The target is a phage tail protein from Lachnoanaerobaculum, and the binder is a nanobody; both are numbered sequentially along the chains shown.

Target sequence: MRDRIYIAELGDTWDSISFKIYEDEFRIELLMNANKDLMHIFVFGGGERVKIPELHEDVSSSLPDWRK

Starting nanobody: QVQLQESGGGLVQAGGSLRLSCAASGGISSINVMAWFRQAPGKAREFAAGISTSVPIIDYEDSVKGRFTISRDNAKNTMYLQMNSLKPEDTAVYYCAASRNKYSIFDPRASAYDYWGKGTQVTVSS

Modelled complex:
């Protein structure tokens, strides 16, 4: 199964994308490792194709509903 | 609320071309991504191509890249799929799909899409 592709918006940063997608701004290493050709970007210009890897945490299925 | 209608399917010989259309109507302002899925006999529905409605960005599944071209006419609210160099393996029902996700996300999972057309049959004979 291929990854989801997020289209970056003007002014996005790695932590803002992490928060938009995972509701957790601390997943930037996961995102950057999946997008090595974009790692040089600190502020996105808009339109970049960002691969969104699946989270591999066992605890996510036990998270309270308010975190979803 | 949003209605999607496919057209343009049919029977074509291998190496041939077809152009599919998907006309959208209703509350279309909430749509951020439109996509083509296809379902071959005995297989799951699979993402083929997607287009953002807000930026000129497109995504293709690898098996169709270079042969299929997705486009959209904003004035007509119609998405197109130009299919060239067709192979028997492209035989499938082709579905138009749309997502209300607040971000432009091309998702390979059919469950991520909120609106669906009824599908149009494409048959490629060898």
């Amino acid at each position: 199964m291929r990854d989801r592709i997020y289209i970056a918006e003007l002014g996005d940063t790695w932590d803002s994308i992490s928060f938009k997608i995972y509701e957790d701004e601390f997943r930037i290493e996961l995102l950057m490792n999946a997008n090595k050709d974009l790692m040089h970007i600190f502020v996105f210009g808009g339109g970049e194709r960002v691969k969104i890897p699946e989270l591999h945490e066992d605890v996510s299925s036990s998270l309270p509903d308010w975190r979803k | 609320q949003v209605q999607l209608q496919e057209s343009g399917g049919g029977l074509v010989q291998a190496g041939g071309s077809l152009r599919l259309s998907c006309a959208a109507s209703g509350g279309i302002s909430s749509i951020n991504v439109m996509a083509w899925f296809r379902q071959a006999p005995g297989k799951a529905r699979e993402f083929a191509a997607g287009i953002s409605t807000s930026v000129p960005i497109i995504d293709y599944e690898d098996s169709v890249k270079g042969r299929f071209t997705i486009s959209r006419d904003n004035a007509k609210n119609t998405m197109y799929l130009q299919m060239n160099s067709l192979k028997p393996e492209d035989t499938a029902v082709y579905y138009c799909a749309a997502s209300r996700n607040k971000y432009s996300i091309f998702d390979p999972r059919a469950s991520a899409y909120d609106y669906w057309g009824k599908g149009t049959q494409v048959t490629v004979s060898s």

All structures here, and every gain, loss or neutral effect reported, are computational estimates, not measurements.

The first step tests Asp59Asn + Pro108Leu on the starting nanobody. The pair is predicted to be very harmful, so the start remains the current lead. Asp59, in CDR2, forms a salt bridge with the target's Arg2, while Pro108, in CDR3, rests against Arg2 and Arg4. With both mutations, the model no longer places either residue dependably. Exchanging rigid proline for flexible leucine may loosen the loop, but the two effects cannot be separated.

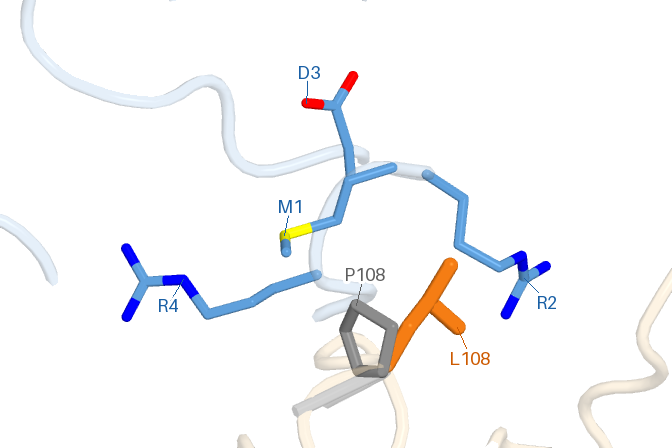
Close-up of Pro108Leu laid onto the earlier design's pose, with the old side chain in gray, the new one in orange and the target's Met1, Arg2, Asp3 and Arg4 in blue. These views use one predicted model apiece and draw its polar contacts as dashes; only those that persist from model to model count as bonds in the text.

Step two applies Ile57Val + Ile58Asn + Arg109Leu. Predicted affinity increases, and the triple mutant becomes the current lead. In CDR2, Val57 still touches the target's Ile7 and exchanges Gly47 for Arg49, while residue 58 keeps its backbone hydrogen bond to Arg49. In CDR3, Arg109 gives up a salt bridge with the target's Glu54, yet it also sat near Arg4, a like charge. Leu109 keeps only the contact with Met1. Relief from that repulsion may contribute to the gain, though the mutations are not tested singly.

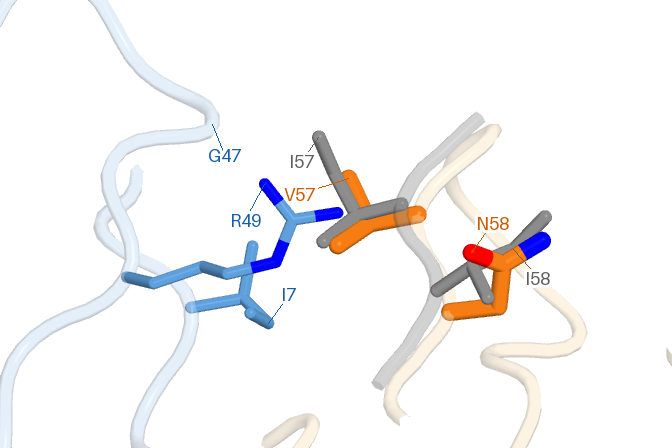
Close-up of Ile57Val and Ile58Asn, with the target's Ile7, Gly47 and Arg49.

Next come Asn58Phe + Tyr103His. Predicted affinity decreases sharply, and the current lead stands. Asn58 holds the target's Arg49 through its backbone, and Tyr103, in CDR3, lies against Tyr6 and the Lys20 side chain. Neither replacement keeps a reliable position in the model. A large, greasy phenylalanine in place of small, polar asparagine may fit poorly, but histidine at 103 could be equally to blame.

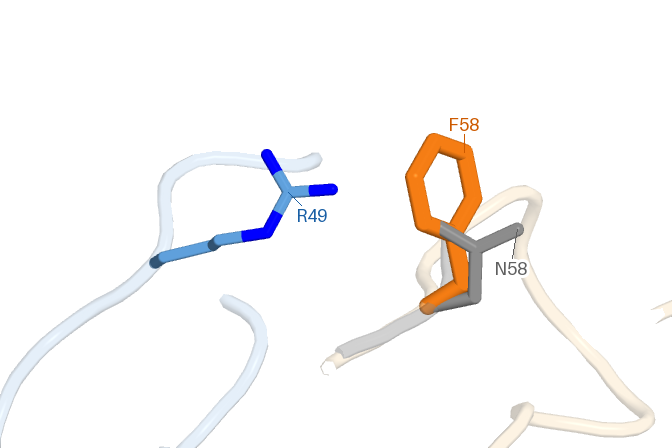
Close-up of Asn58Phe laid onto the earlier design's pose, with the target's Arg49.

The fourth step combines two neighbouring CDR3 mutations, Tyr103Phe + Ser104Ile. The combination is predicted to be helpful and is carried forward as the current lead. Phe103 retains the contacts of Tyr103 with the target's Tyr6 and Lys20. Ile104 preserves the paired backbone hydrogen bond with Ile7 and still packs against that residue. The binder's Ile105 loses its contact with Tyr6, so the gain is not a matter of more neighbours; the larger, greasier side chain at 104 probably suits Ile7 better than serine.

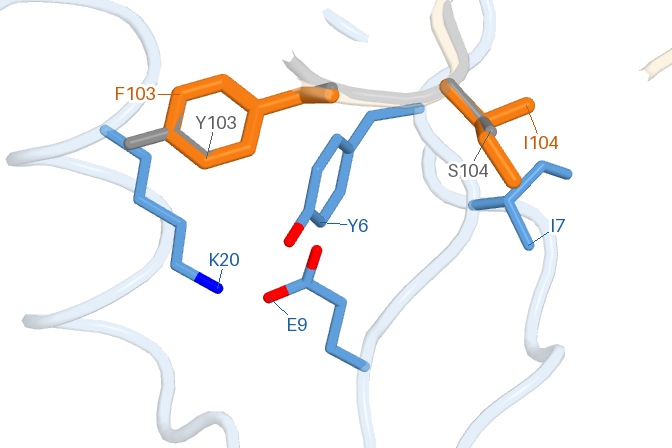
Close-up of Tyr103Phe and Ser104Ile, with the target's Tyr6, Ile7, Glu9 and Lys20.

Ile104Pro + Phe106Trp follow in step five. They are predicted to be very harmful, and the current lead is kept. Both original residues, in CDR3, join the target's strand through backbone hydrogen bonds, Ile104 to Ile7 and Phe106 to Ile5, and Phe106 also covers both isoleucines with its ring. In the variant, neither residue has a trustworthy placement. Proline restricts the backbone and may disturb this pairing, while the bulkier tryptophan may add strain of its own.

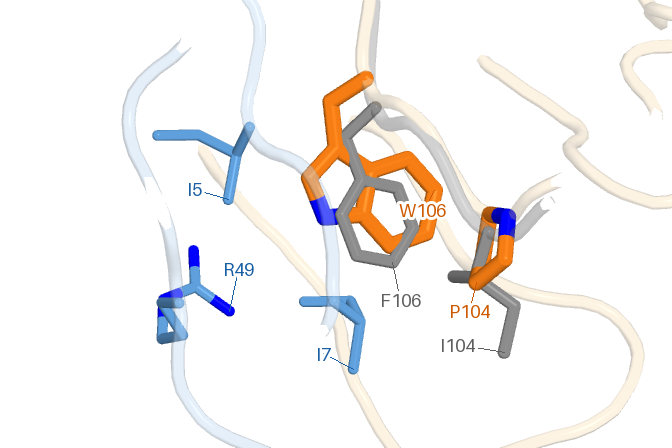
Close-up of Ile104Pro and Phe106Trp, with the target's Ile5, Ile7 and Arg49.

In step six the mutations are Asp59Gly + Ile104Thr. Together they are predicted to be harmless: affinity stays about level, and the current lead is retained. Asp59 now bridges both Arg2 and Arg49 of the target, and glycine gives up those salt bridges, leaving only a faint contact with Arg49. Thr104 keeps the backbone bond and the packing at Ile7. New contacts from the binder's Phe47 and Phe106 to Met1 may offset the lost charge pairing.

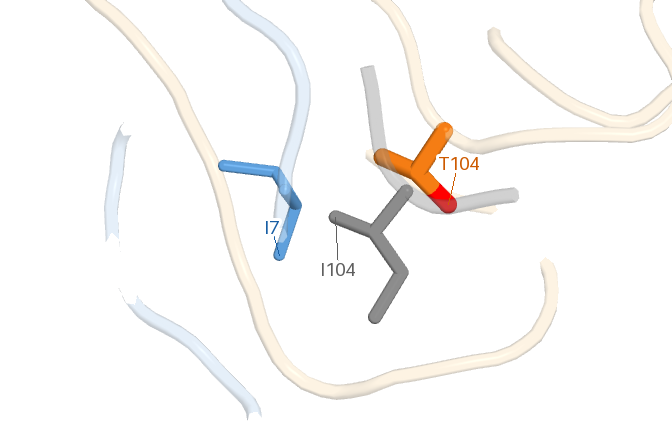
Close-up of Ile104Thr, with the target's Ile7.

Asn58Leu + Ile104Ser make up the seventh step. Predicted affinity decreases greatly, leaving the current lead in place. The backbone bond from residue 58 to the target's Arg49 and the contacts of residue 104 with Ile7 can no longer be assigned with confidence. Serine offers less greasy surface to Ile7 than isoleucine does, which may weaken that contact; leucine at 58 may also contribute.

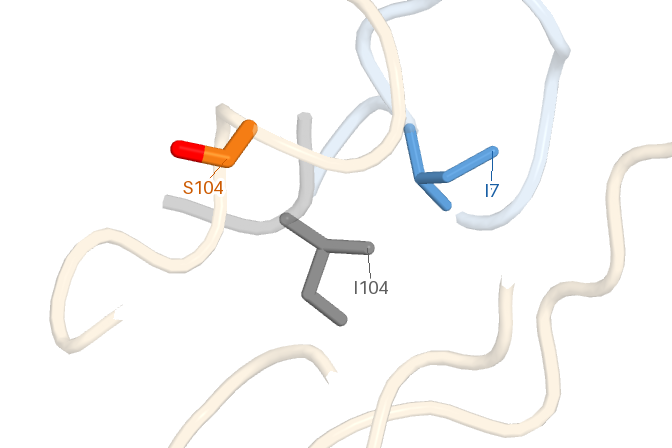
Close-up of Ile104Ser laid onto the earlier design's pose, with the target's Ile7.

Step eight introduces Asn58Glu + Phe103Lys + Phe106Val. The trio is predicted to be very harmful, and the current lead does not change. Phe103 lies on the target's Tyr6 and Lys20, and Phe106 on Ile5 and Ile7; after the changes, none of the three mutated positions is modelled reliably. The removal of two aromatic rings from the contact surface is a likely factor, though Asn58Glu is changed alongside them.

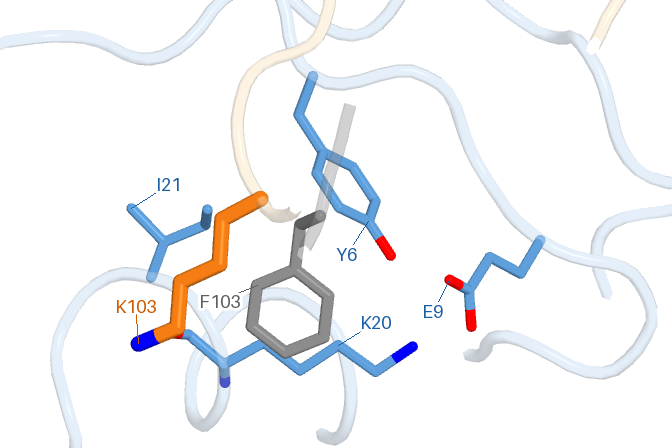
Close-up of Phe103Lys, with the target's Tyr6, Glu9, Lys20 and Ile21.

The ninth step returns to Asp59Asn + Pro108Leu, this time on the improved background. Again predicted affinity decreases strongly, and the current lead holds. Here the contacts are readable. Asn59 replaces the salt bridges to the target's Arg2 and Arg49 with one hydrogen bond to Arg49. Leu108 loses Asp3 and Arg4, keeping Arg2 and gaining Met1. Proline's rigidity may matter for holding the loop against this patch, but the loss belongs to the pair.

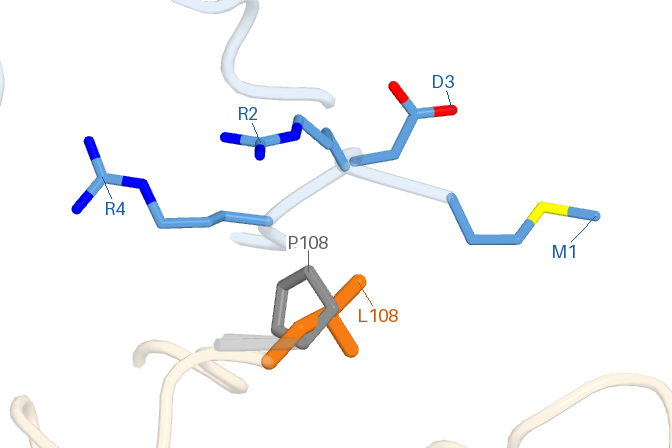
Close-up of Pro108Leu, with the target's Met1, Arg2, Asp3 and Arg4.

Asp59Glu + Phe103Ile + Pro108Lys are tried in step ten. The set is predicted to be very harmful, so the current lead persists. Glu59 keeps its salt bridge with the target's Arg49 but loses the one with Arg2. Ile103 still reaches Tyr6 but not Lys20, and Lys108 has only a marginal contact with Asp3. A renewed contact from the binder's Ile105 to Tyr6 does not compensate. Placing a positive lysine near Arg2 and Arg4 is probably unfavourable.

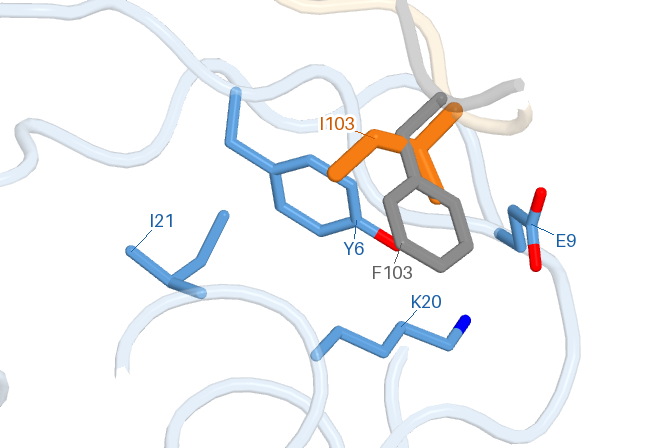
Close-up of Phe103Ile, with the target's Tyr6, Glu9, Lys20 and Ile21.

Step eleven changes three consecutive CDR3 residues: Ile105Glu + Phe106Lys + Leu109Asn. Predicted affinity decreases severely, and the current lead survives. Ile105 packs on the target's Arg4 and Phe106 on Ile5 and Ile7, whereas Leu109 has no steady contact in this lead. None of the replacements settles into a dependable position. Lysine in place of the Phe106 ring puts a charge against two greasy side chains, a plausible cause among three.

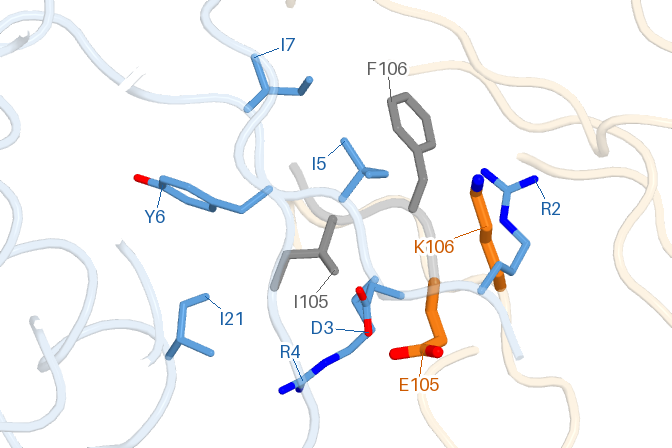
Close-up of Ile105Glu and Phe106Lys laid onto the earlier design's pose, with the target's Arg2, Asp3, Arg4, Ile5, Tyr6, Ile7 and Ile21.

The twelfth step joins Thr53Leu, in CDR2, to Pro108Val + Ala112Leu, in CDR3. This combination is predicted to be very harmful and is not carried forward. Thr53 and Ala112 have no steady target contacts; Pro108 touches Arg2, Asp3 and Arg4. The variant's positions are all uncertain. Losing the rigid proline may explain part of the fall, but the contacts do not reveal what the other two contribute.

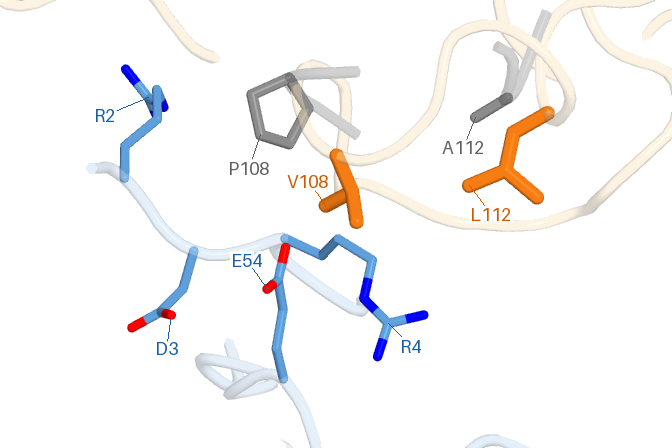
Close-up of Pro108Val and Ala112Leu laid onto the earlier design's pose, with the target's Arg2, Asp3, Arg4 and Glu54.

Asn58Gln + Ile104Trp form step thirteen. Predicted affinity decreases markedly, and the current lead remains. The model loses a clear view of both the backbone bond to the target's Arg49 and the contacts at Ile7. Tryptophan is much larger than isoleucine and may not fit beside Ile7; glutamine, longer than asparagine, cannot be excluded as a cause.

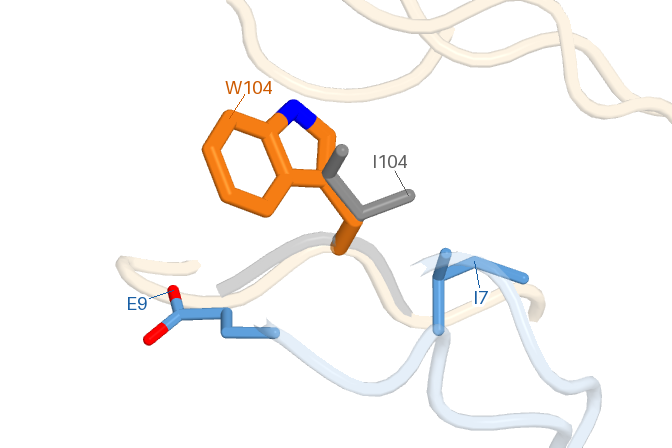
Close-up of Ile104Trp, with the target's Ile7 and Glu9.

In step fourteen, Phe103Glu + Asp107Ala are introduced. They are predicted to be very harmful, and the current lead is unchanged. Phe103 covers the target's Tyr6 and Lys20, while Asp107 packs against Arg4. Neither new residue is placed convincingly. Glutamate could in principle attract Lys20, yet that does not rescue the design, perhaps because the aromatic surface is gone.

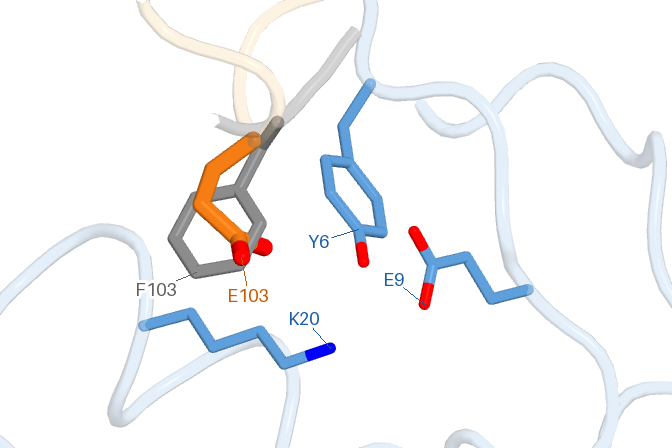
Close-up of Phe103Glu, with the target's Tyr6, Glu9 and Lys20.

Step fifteen restores the original isoleucine through Val57Ile and adds Asn58Pro + Pro108Val. Predicted affinity decreases heavily, so the current lead is kept. Ile57 still packs on the target's Ile7, and Pro58 retains the backbone bond to Arg49. The visible change is at 108, where valine drops Asp3 and Arg4 and picks up Met1. Loss of proline's rigidity is again a possible reason, though the contacts do not rule out strain from Pro58.

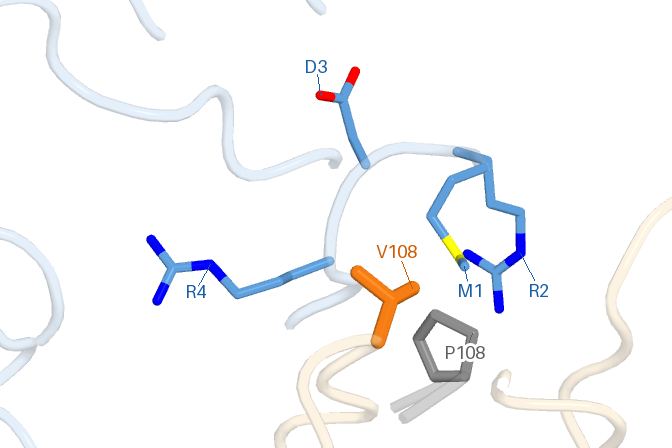
Close-up of Pro108Val, with the target's Met1, Arg2, Asp3 and Arg4.

Phe103Ile + Phe106Trp + Pro108Trp constitute step sixteen. The trio is predicted to be very harmful, and the current lead stays. All three positions line the target's edge, from Lys20 and Tyr6 through Ile7 and Ile5 to Arg2, and all lose a credible placement. Two bulky tryptophans in one loop may be too much to accommodate, but the model does not apportion the damage.

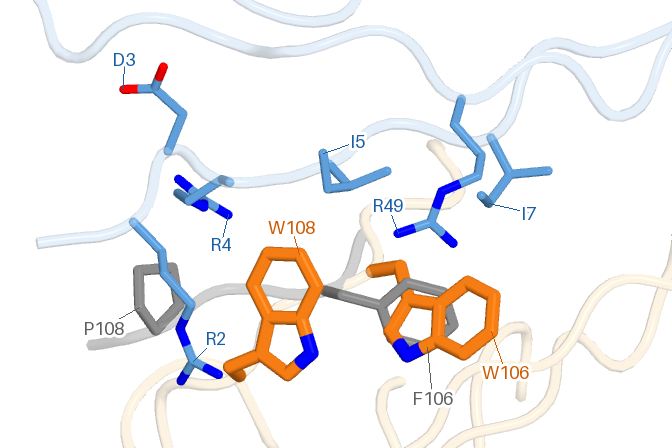
Close-up of Phe106Trp and Pro108Trp, with the target's Arg2, Asp3, Arg4, Ile5, Ile7 and Arg49.

The seventeenth step brings Phe103Trp + Ile104Met + Ile105Tyr. Predicted affinity decreases substantially, and the current lead is not replaced. The contacts of these residues with the target's Tyr6, Lys20, Ile7 and Arg4 all become unclear. The new side chains remain largely greasy or aromatic, so character alone does not explain the result; the added bulk at 103 and 105 may be the problem.

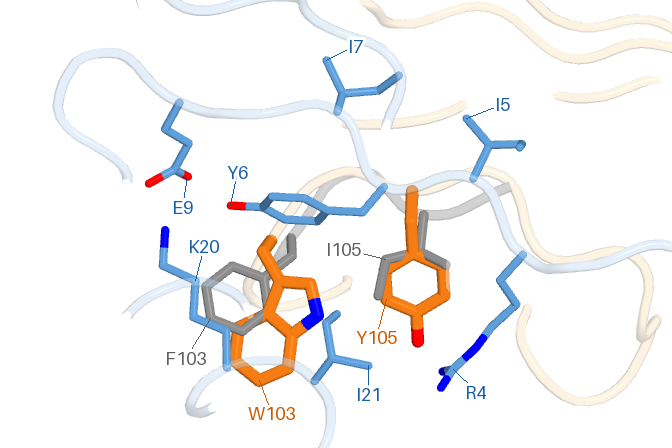
Close-up of Phe103Trp and Ile105Tyr, with the target's Arg4, Ile5, Tyr6, Ile7, Glu9, Lys20 and Ile21.

Step eighteen tests Phe103Leu + Phe106Leu + Pro108Phe. It is predicted to be very harmful, and the current lead is retained. Leu103 keeps both of its target contacts, Phe108 adds Met1 to those of proline, and the binder's Asp107 gains a salt bridge with Arg4. Leu106, however, keeps only its backbone bond to Ile5 and loses the side-chain packing on Ile5 and Ile7. That missing aromatic surface may outweigh the gains.

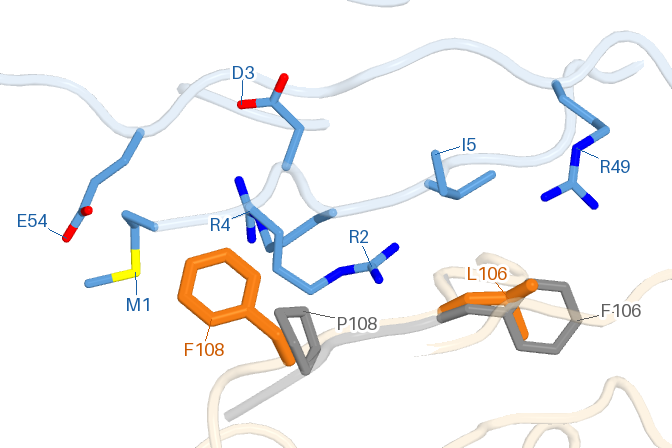
Close-up of Phe106Leu and Pro108Phe, with the target's Met1, Arg2, Asp3, Arg4, Ile5, Arg49 and Glu54.

The best design overall is therefore the lead from step four, carrying Ile57Val + Ile58Asn + Tyr103Phe + Ser104Ile + Arg109Leu. Its predicted affinity is far above that of the start, although its modelled interface is only moderately certain.

Final nanobody: QVQLQESGGGLVQAGGSLRLSCAASGGISSINVMAWFRQAPGKAREFAAGISTSVPVNDYEDSVKGRFTISRDNAKNTMYLQMNSLKPEDTAVYYCAASRNKFIIFDPLASAYDYWGKGTQVTVSS

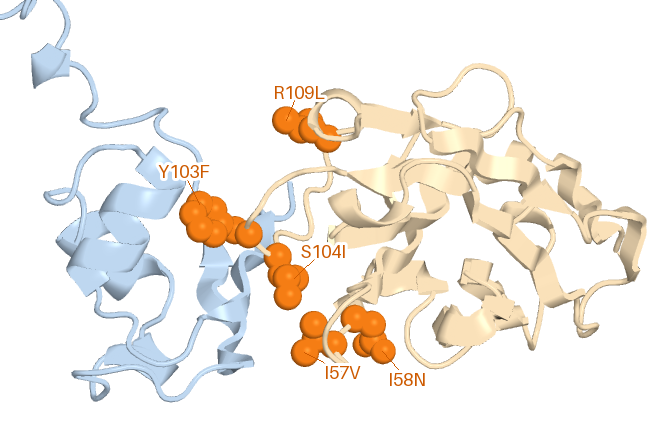
The whole final complex, with the target in pale blue, the binder in pale orange and the side chains that differ from the start as orange spheres.

The predictions favor a CDR3 that runs along the target's strand, with backbone bonds from residues 104 and 106 to Ile7 and Ile5. Position 106 appears to want phenylalanine: tryptophan, valine, leucine and lysine all appear in losing combinations. At 103, an aromatic ring of phenylalanine's size is favored over Tyr6 and Lys20, since smaller, charged and larger replacements all accompany losses. Position 104 favors a medium-sized side chain against Ile7; isoleucine is in the best design and threonine is tolerated in one pair, whereas proline, serine, methionine and tryptophan come with losses.

Pro108 is best left alone beside Arg2, Asp3 and Arg4, as every substitute tried there belongs to a losing set. Ile105 and Asp107 also look worth keeping near Arg4, on thinner evidence. At 109, leucine in place of arginine avoids a like charge near Arg4.

In CDR2, valine at 57 and asparagine at 58 belong to the best design, and all five replacements of Asn58 occur in losing sets. An acid at 59 suits Arg2 and Arg49, but its importance is unsettled, because glycine is tolerated alongside Thr104. What to avoid is extra positive charge near the arginines, charged side chains in place of the CDR3 aromatics, and oversized residues along the strand. Since every step changes several residues at once, these remain predicted preferences, not proven effects of single mutations.